Side chains at the interface between a nanobody and a plant lectin

The target is a lectin from the Pentapetalae, a group of flowering plants, and its sequence may cover only one domain. The site consists mostly of loops, where aromatic side chains lie among charged and polar ones.

Target sequence: MEYSHEHRDGHSNPHRKAESSHVEVDPNHQGSFKVPIKALNIIWGNDPRFWQLISLSEEETQLTGFKDGAVLLQVNWIEVTGKVISSNFSKEAPASKYEIYYIVKFKVDAFGWHSVPIKFKVRINGEETVKSMNLESYREKNDVWHEIPGGEFSVVNESTAGNVEFGVFEVESDWWKGGMVLAGIKIKPKVDY

The binder is a 122-residue nanobody with three binding loops, CDR1 to CDR3. Its starting sequence: EVQLVESGGGVVQPGGSLRLSCAASGFTFRRNPMYWYRQAAGIERELIASISVGGSTTYVDSVKGRFTISRDNSENTMYLQMNSLRAEDTGLYYCARLRPSRSLSLESNTYWGQGTLVTVSS

Co-folded model of the target and the binder:
Amino acid sequence: MEYSHEHRDGHSNPHRKAESSHVEVDPNHQGSFKVPIKALNIIWGNDPRFWQLISLSEEETQLTGFKDGAVLLQVNWIEVTGKVISSNFSKEAPASKYEIYYIVKFKVDAFGWHSVPIKFKVRINGEETVKSMNLESYREKNDVWHEIPGGEFSVVNESTAGNVEFGVFEVESDWWKGGMVLAGIKIKPKVDY
Amino acid sequence: EVQLVESGGGVVQPGGSLRLSCAASGFTFRRNPMYWYRQAAGIERELIASISVGGSTTYVDSVKGRFTISRDNSENTMYLQMNSLRAEDTGLYYCARLRPSRSLSLESNTYWGQGTLVTVSS
């Protein structure tokens, strides 16, 4: 018998699954994509003990580009994933590079971010890269929206249909973390200098 | 060994108050959130309150404003102050330590106390 608030006969899965591919082209930035919360898989994301879905204010929507946010109240198992179909990177920019940004805010009472590094993963064409980062420096600037760079990838062949899979993970420790708000993920073309 | 021992339950009239305690041992209490659940007869346990590592609290609507969860990390003890008690608050009250993972079942990842009985009757 499961003991979460939402678990009774006929209860939904406590893990939040992406509601189909609701990836949006950013109308203000050619070649960029916005991945809203509804397009993300969030382990335990339907359980109000750990995560809470909220509507962002009009001001926050303007700042972040997203209407909704997912509040991480607290959890010891962070696993948030998404995907974008690689064919949408088209044709106009073969061999282009992209960077993935996680749009997050830390509440003043955020905790646990000093204790363990957070892993950002990107998988394309069978190749996975992992970026490990301690987020405490972002947490120290509470109540402001950050664009945290969580990996990059290259698209070298537009005819190769595949997915770019990405995510943020902390599944290796027993440390509880909380007080973070995720508005969504932005994928932007990266200009080499 | 993880141990959670609830106390402070009893019989009280509607409108009355009780204070429950949960004494914890066998883990690093201050680094874990803690939870209160209750179970009425014939019903699954329901979460009623939580307190985070940082001290932030949450409550289900049915107890919000009447119940207050708190913790004393120096005593490894969590509390539930219950005011304005109602007949529907009758049940067995449990403290819990949760360790969520990818599994859908929390039973293998949940440590429970034995519970303390609260009876609200006139």

Residues are numbered sequentially along each chain, without an antibody scheme. All structures and outcomes here come from computation, not from an assay. Each mutant is built on and compared with the incumbent, the best design so far.

We begin with Y35R+V53I+R102L. Tyr35 in CDR1 rests against target Arg49, and Val53 in CDR2 against target Phe111. Arg102 in CDR3 engages the target through a backbone hydrogen bond to His15, packing on Trp77 and a salt bridge to Glu79. The model says these mutations weaken the interface. It cannot place the mutant reliably, so contacts offer no explanation, and the starting design remains the incumbent.

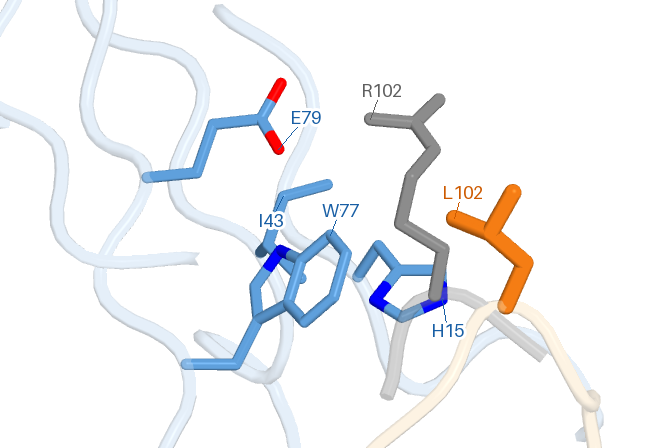
R102L is shown with target His15, Ile43, Trp77 and Glu79, with the old side chain gray, the new one orange and target residues blue. These views use one predicted model apiece and draw its polar contacts as dashes; the description keeps to bonds found in a majority of the models.

R97N+L98Y+E107V lies entirely in CDR3. Arg97 grazes target Asp174, Leu98 lies against target Arg49 and Phe50, and Glu107 meets target Tyr3. The takeaway is that predicted binding deteriorates, and the mutant is set aside. Its pose is uncertain, so the loss of positive charge near an aspartate and crowding by the tyrosine are only possible causes.

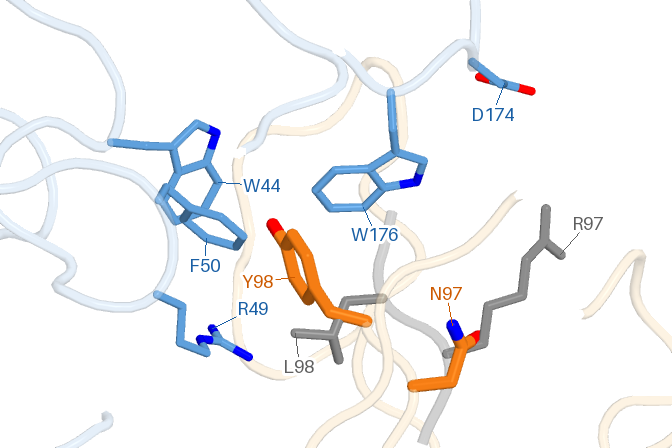
L98Y and R97N appear with target Trp44, Arg49, Phe50, Asp174 and Trp176.

P33R+S56N+S103G alters each CDR in turn. Pro33 sits against target Gln74 and Trp176, Ser56 hydrogen-bonds to target Asp109, and Ser103 brushes target His15 and Trp44. Compared with the incumbent, this binder shows a predicted loss of affinity and is dropped. No dependable pose emerges. A long, charged arginine may fit poorly where a compact proline sits, but that change is not tested alone.

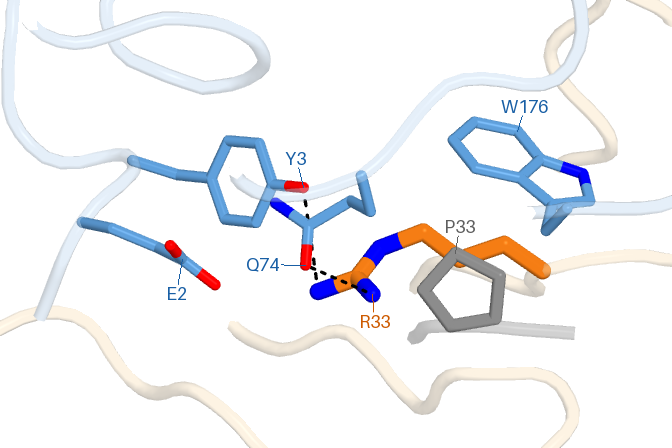
P33R is drawn with target Glu2, Tyr3, Gln74 and Trp176.

I51A+S56R+R102P replaces Ile51, a CDR2 residue with no stable target contact, along with Ser56, bonded to target Asp109, and Arg102, the partner of target His15, Trp77 and Glu79. The model says the interface is about as strong as before, so the incumbent stays.

The new Arg56 forms a salt bridge with target Asp109 but comes near the like charge of target Lys107. Pro102 lies against target Ile43 and Trp77 without the arginine's polar bonds. Binder Ser101 also loses its bond to target Trp44, and binder Leu104 its contact with target Pro14. Gains and losses may cancel, and in this combination, at least, the salt bridge to target Glu79 appears dispensable.

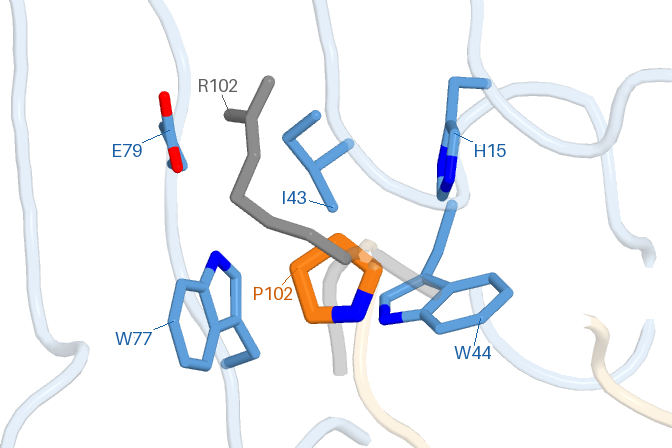
R102P is shown with target His15, Ile43, Trp44, Trp77 and Glu79.

R31Y+R97I+S101E changes Arg31 in CDR1, which lies on target Trp175, and Arg97, at the edge of target Asp174. Its third position, Ser101 in CDR3, makes a backbone hydrogen bond to target Trp44 and touches target Trp77. Here predicted binding deteriorates, and nothing is kept. There is no trustworthy pose to inspect, though all three mutations make the binder more negative, which may suit the site's acidic residues poorly.

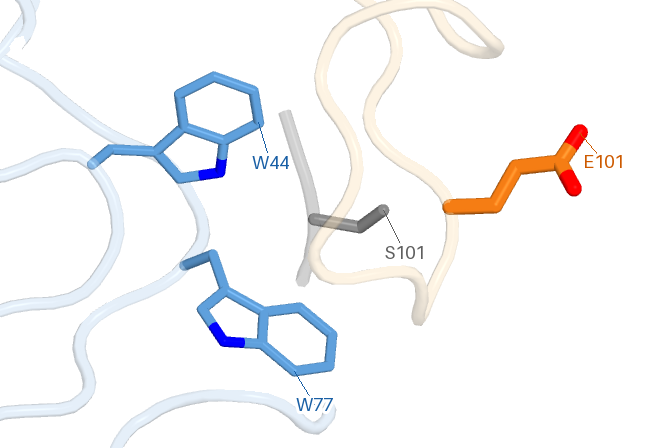
S101E, laid onto the incumbent's pose, appears with target Trp44 and Trp77.

S101G removes only the side chain of that serine beside target Trp44 and Trp77. Relative to the incumbent, which stays, predicted affinity is essentially unchanged. Gly101 gives up the packing on target Trp77 but keeps the hydrogen bond to target Trp44, suggesting that the backbone does the useful work here.

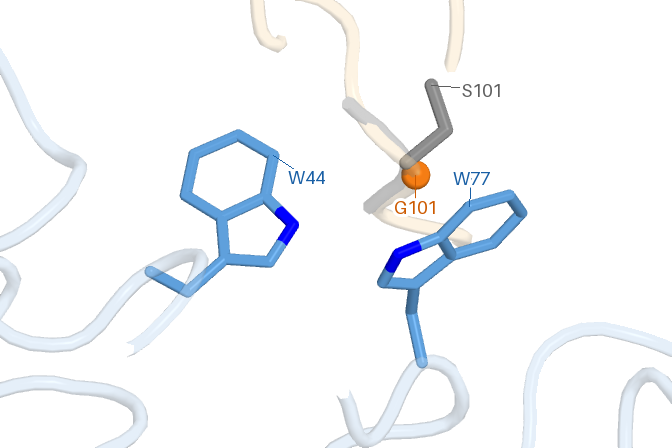
S101G is drawn with target Trp44 and Trp77.

G54I+S105D+N109I changes Gly54 in CDR2, which only skims target Phe111, and Ser105 and Asn109 in CDR3, which have no lasting target contact. The model says the interface strengthens greatly, and this mutant becomes the incumbent.

Ile54 now packs against target Asp109 and Phe111, and the binder's Ile109 against target Trp44, while Asp105 still has no steady partner. Elsewhere, binder Pro100 reaches target Val75, binder Ser103 gains a backbone hydrogen bond to target His15, and binder Ser56 loses its bond to target Asp109. Covering aromatic rings with aliphatic side chains shields nonpolar surface from water and plausibly explains the gain, although no single mutation can take the credit.

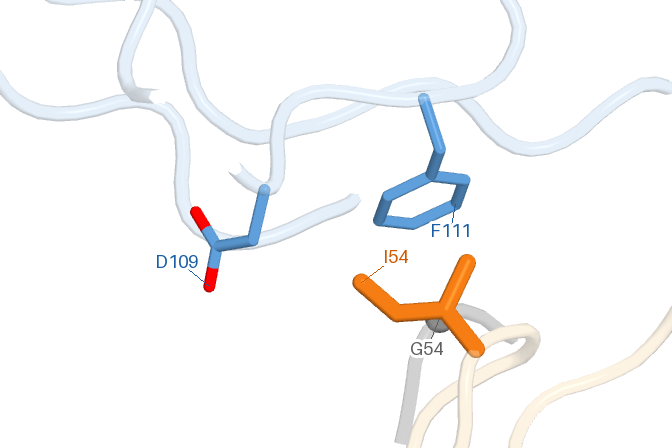
G54I is shown with target Asp109 and Phe111.

R97D+L98I+R102S returns to CDR3. In the new incumbent, Arg97 forms a salt bridge with target Asp174, Leu98 touches target Arg49 and Phe50, and Arg102 still engages target His15, Trp77 and Glu79. The upshot is that predicted binding deteriorates sharply, and the mutant is discarded.

Ile98 keeps the leucine's partners, and Ser102 loses only the salt bridge, but Asp97 makes no stable contact. Binder Arg99 also loses a salt bridge to target Asp174, while binder Pro100 leaves target Val75 and binder Val53 meets target Trp176. Reversing a charge beside an aspartate is a likely contributor, since attraction gives way to repulsion.

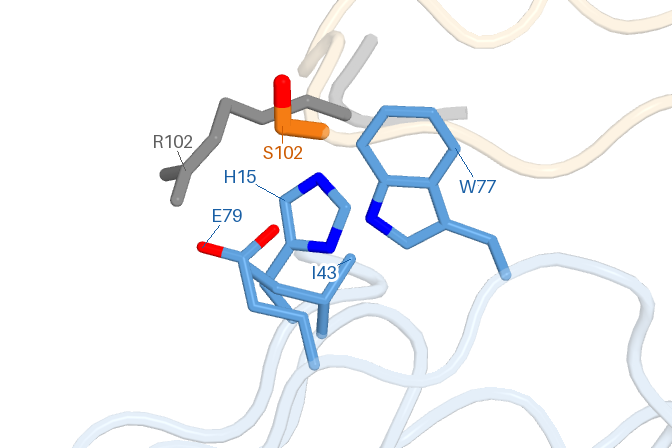
R102S appears with target His15, Ile43, Trp77 and Glu79.

N32P+R99L+L104V alters Asn32 in CDR1, which lightly touches target Trp176, and two CDR3 residues. Arg99 packs and pairs its charge with target Asp174, and Leu104 rests on target Pro14 and His15. Against the incumbent, this binder shows a large predicted loss of affinity and is not kept. With its pose unresolved, the lost charge, a constrained backbone and the shorter valine all remain possible causes.

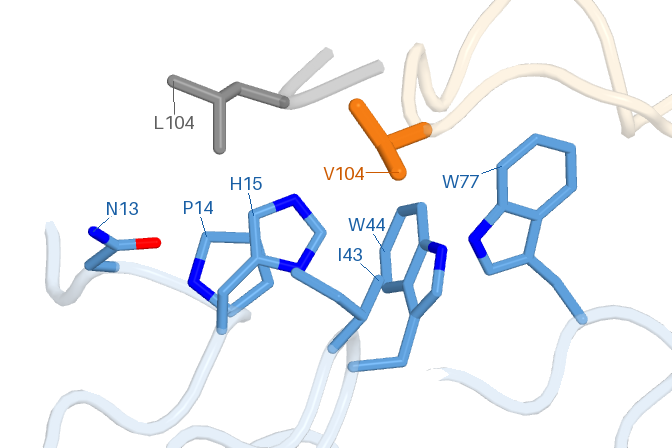
L104V, laid onto the incumbent's pose, is drawn with target Asn13, Pro14, His15, Ile43, Trp44 and Trp77.

P100L changes a CDR3 proline that sits among target Trp44, Phe50, Val75, Asn76 and Trp176, with a backbone hydrogen bond to that asparagine. The model says the interface becomes much stronger, and the mutation is carried into a new incumbent.

Leu100 has the same partners and the same bond. Binder Arg99 even loses its salt bridge to target Asp174, and binder Ser103 its bond to target His15, so the contacts do not explain the gain. Leucine may fill this largely nonpolar pocket better, or removing the proline ring may let the loop relax.

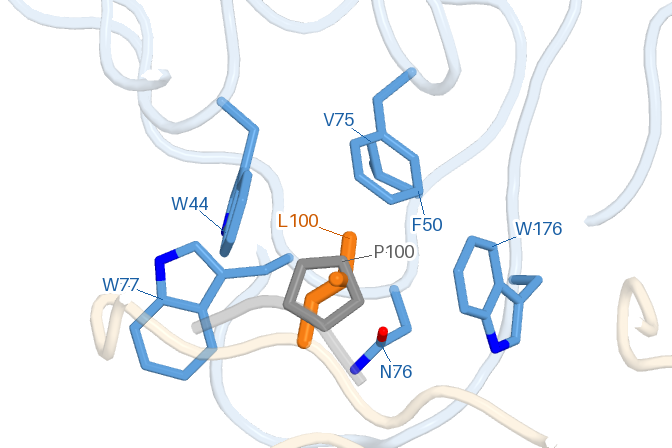
P100L is shown with target Trp44, Phe50, Val75, Asn76, Trp77 and Trp176.

I54L+L98V+R99F replaces Ile54, lying on target Asp109 and Phe111, Leu98, now on target Phe50 and Trp176, and Arg99, on target Asp174. The takeaway is that binding is expected to deteriorate, so the incumbent stands.

Leu54 keeps both partners, Phe99 touches target Asn76 and Asp174, and binder Tyr35 regains target Arg49. However, Val98 scarcely reaches the target, and binder Arg97 loses its salt bridge to target Asp174. Looser packing and the lost charge pair probably outweigh the additions.

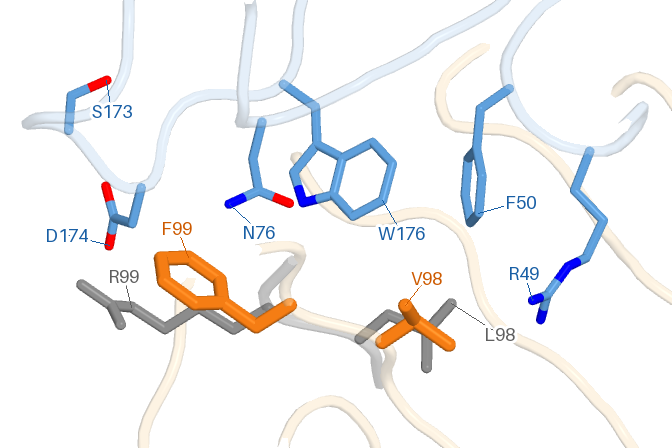
L98V and R99F appear with target Arg49, Phe50, Asn76, Ser173, Asp174 and Trp176.

L100Y exchanges the leucine that lies among target Trp44, Phe50, Val75, Asn76 and Trp176. Compared with the incumbent, the mutant shows a large predicted loss of affinity, so leucine stays. Although the model settles on no pose, a reasonable inference is that a pocket accepting proline and leucine cannot accommodate tyrosine's longer, rigid side chain and polar tip.

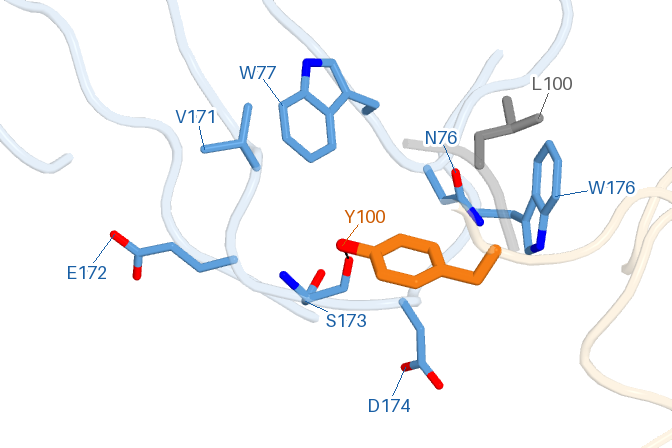
L100Y is drawn with target Asn76, Trp77, Val171, Glu172, Ser173, Asp174 and Trp176.

V53N+S101W+S103L changes Val53, which touches target Phe111 and now makes a backbone hydrogen bond to target Gln74. Ser101 meets target Trp44 and Trp77, and Ser103 just reaches the first of these. The model says the interface weakens greatly, and the mutant is dropped. No reliable placement shows why, though polarity beside the phenylalanine or added bulk in CDR3 could contribute.

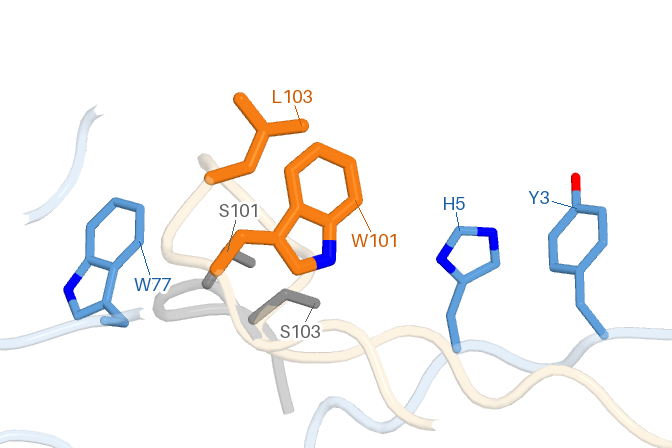
S101W and S103L are shown with target Tyr3, His5 and Trp77.

V53W changes only the valine beside target Gln74 and Phe111. In short, predicted binding deteriorates sharply, and valine is retained. Trp53 still touches target Phe111, but the backbone bond to target Gln74 is gone. Binder Ile54 also leaves target Asp109, and binder Arg102 leaves target Trp77, suggesting that the large ring shifts how the nanobody sits.

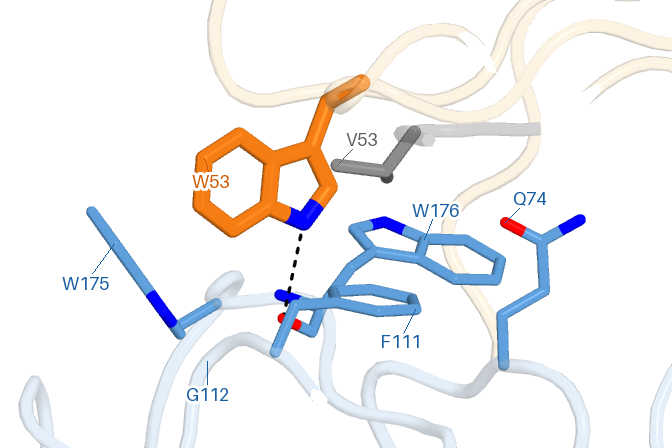
V53W appears with target Gln74, Phe111, Gly112, Trp175 and Trp176.

S52M+S101F+I109L replaces Ser52 in CDR2, which grazes target Gln74, Ser101, beside target Trp44 and Trp77, and Ile109, on target Trp44. Relative to the incumbent, this binder shows a large predicted loss of affinity. Met52 packs against target Leu73 and Gln74, Phe101 and Leu109 keep their predecessors' contacts, and binder Leu106 gains target Trp44. The contacts therefore do not account for the loss, though the larger side chains may strain the fit.

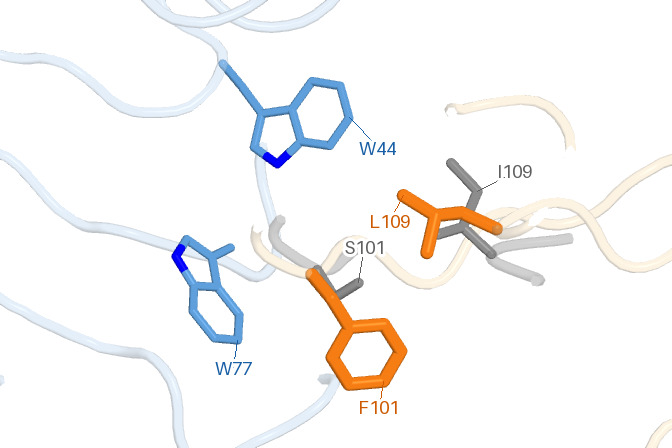
S101F and I109L are drawn with target Trp44 and Trp77.

The best design overall carries G54I+P100L+S105D+N109I. Its interface is modelled with confidence, and it is predicted to bind far better than the start.

Final sequence: EVQLVESGGGVVQPGGSLRLSCAASGFTFRRNPMYWYRQAAGIERELIASISVIGSTTYVDSVKGRFTISRDNSENTMYLQMNSLRAEDTGLYYCARLRLSRSLDLESITYWGQGTLVTVSS

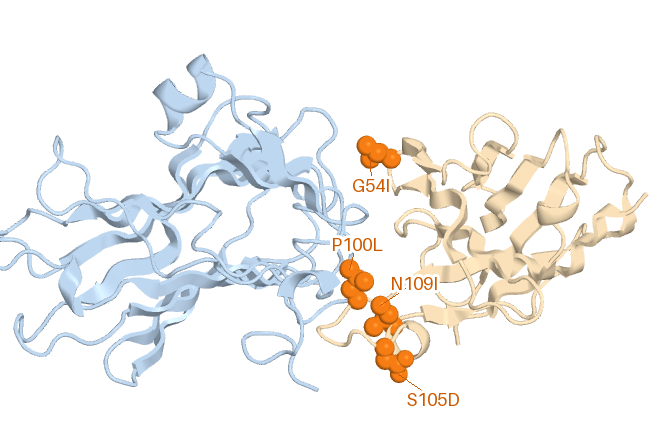
The whole final complex is shown with the target pale blue, the binder pale orange and the side chains that differ from the start as orange spheres.

The predictions favor a binder that sets medium-sized aliphatic side chains against this target's aromatic rings. The clearest case is Leu100, in the pocket lined by target Trp44, Phe50 and Trp176. Ile54 on target Phe111 and Ile109 on target Trp44 are supported as part of a group, and Leu98 follows the same pattern. Around this core, the favored binder keeps a compact Val53 and a small residue at 101, both making backbone hydrogen bonds, with Arg31, Pro33 and Leu104 adding packing. It also keeps Arg97 and Arg99 beside target Asp174, whereas Arg102 appears replaceable in at least one combination.

The predictions most directly disfavor tyrosine at binder position 100 and tryptophan at 53. Less certainly, because the mutations come in groups, they argue against bulk at 101, a shorter side chain at 98 and the removal of positive charge near target Asp174.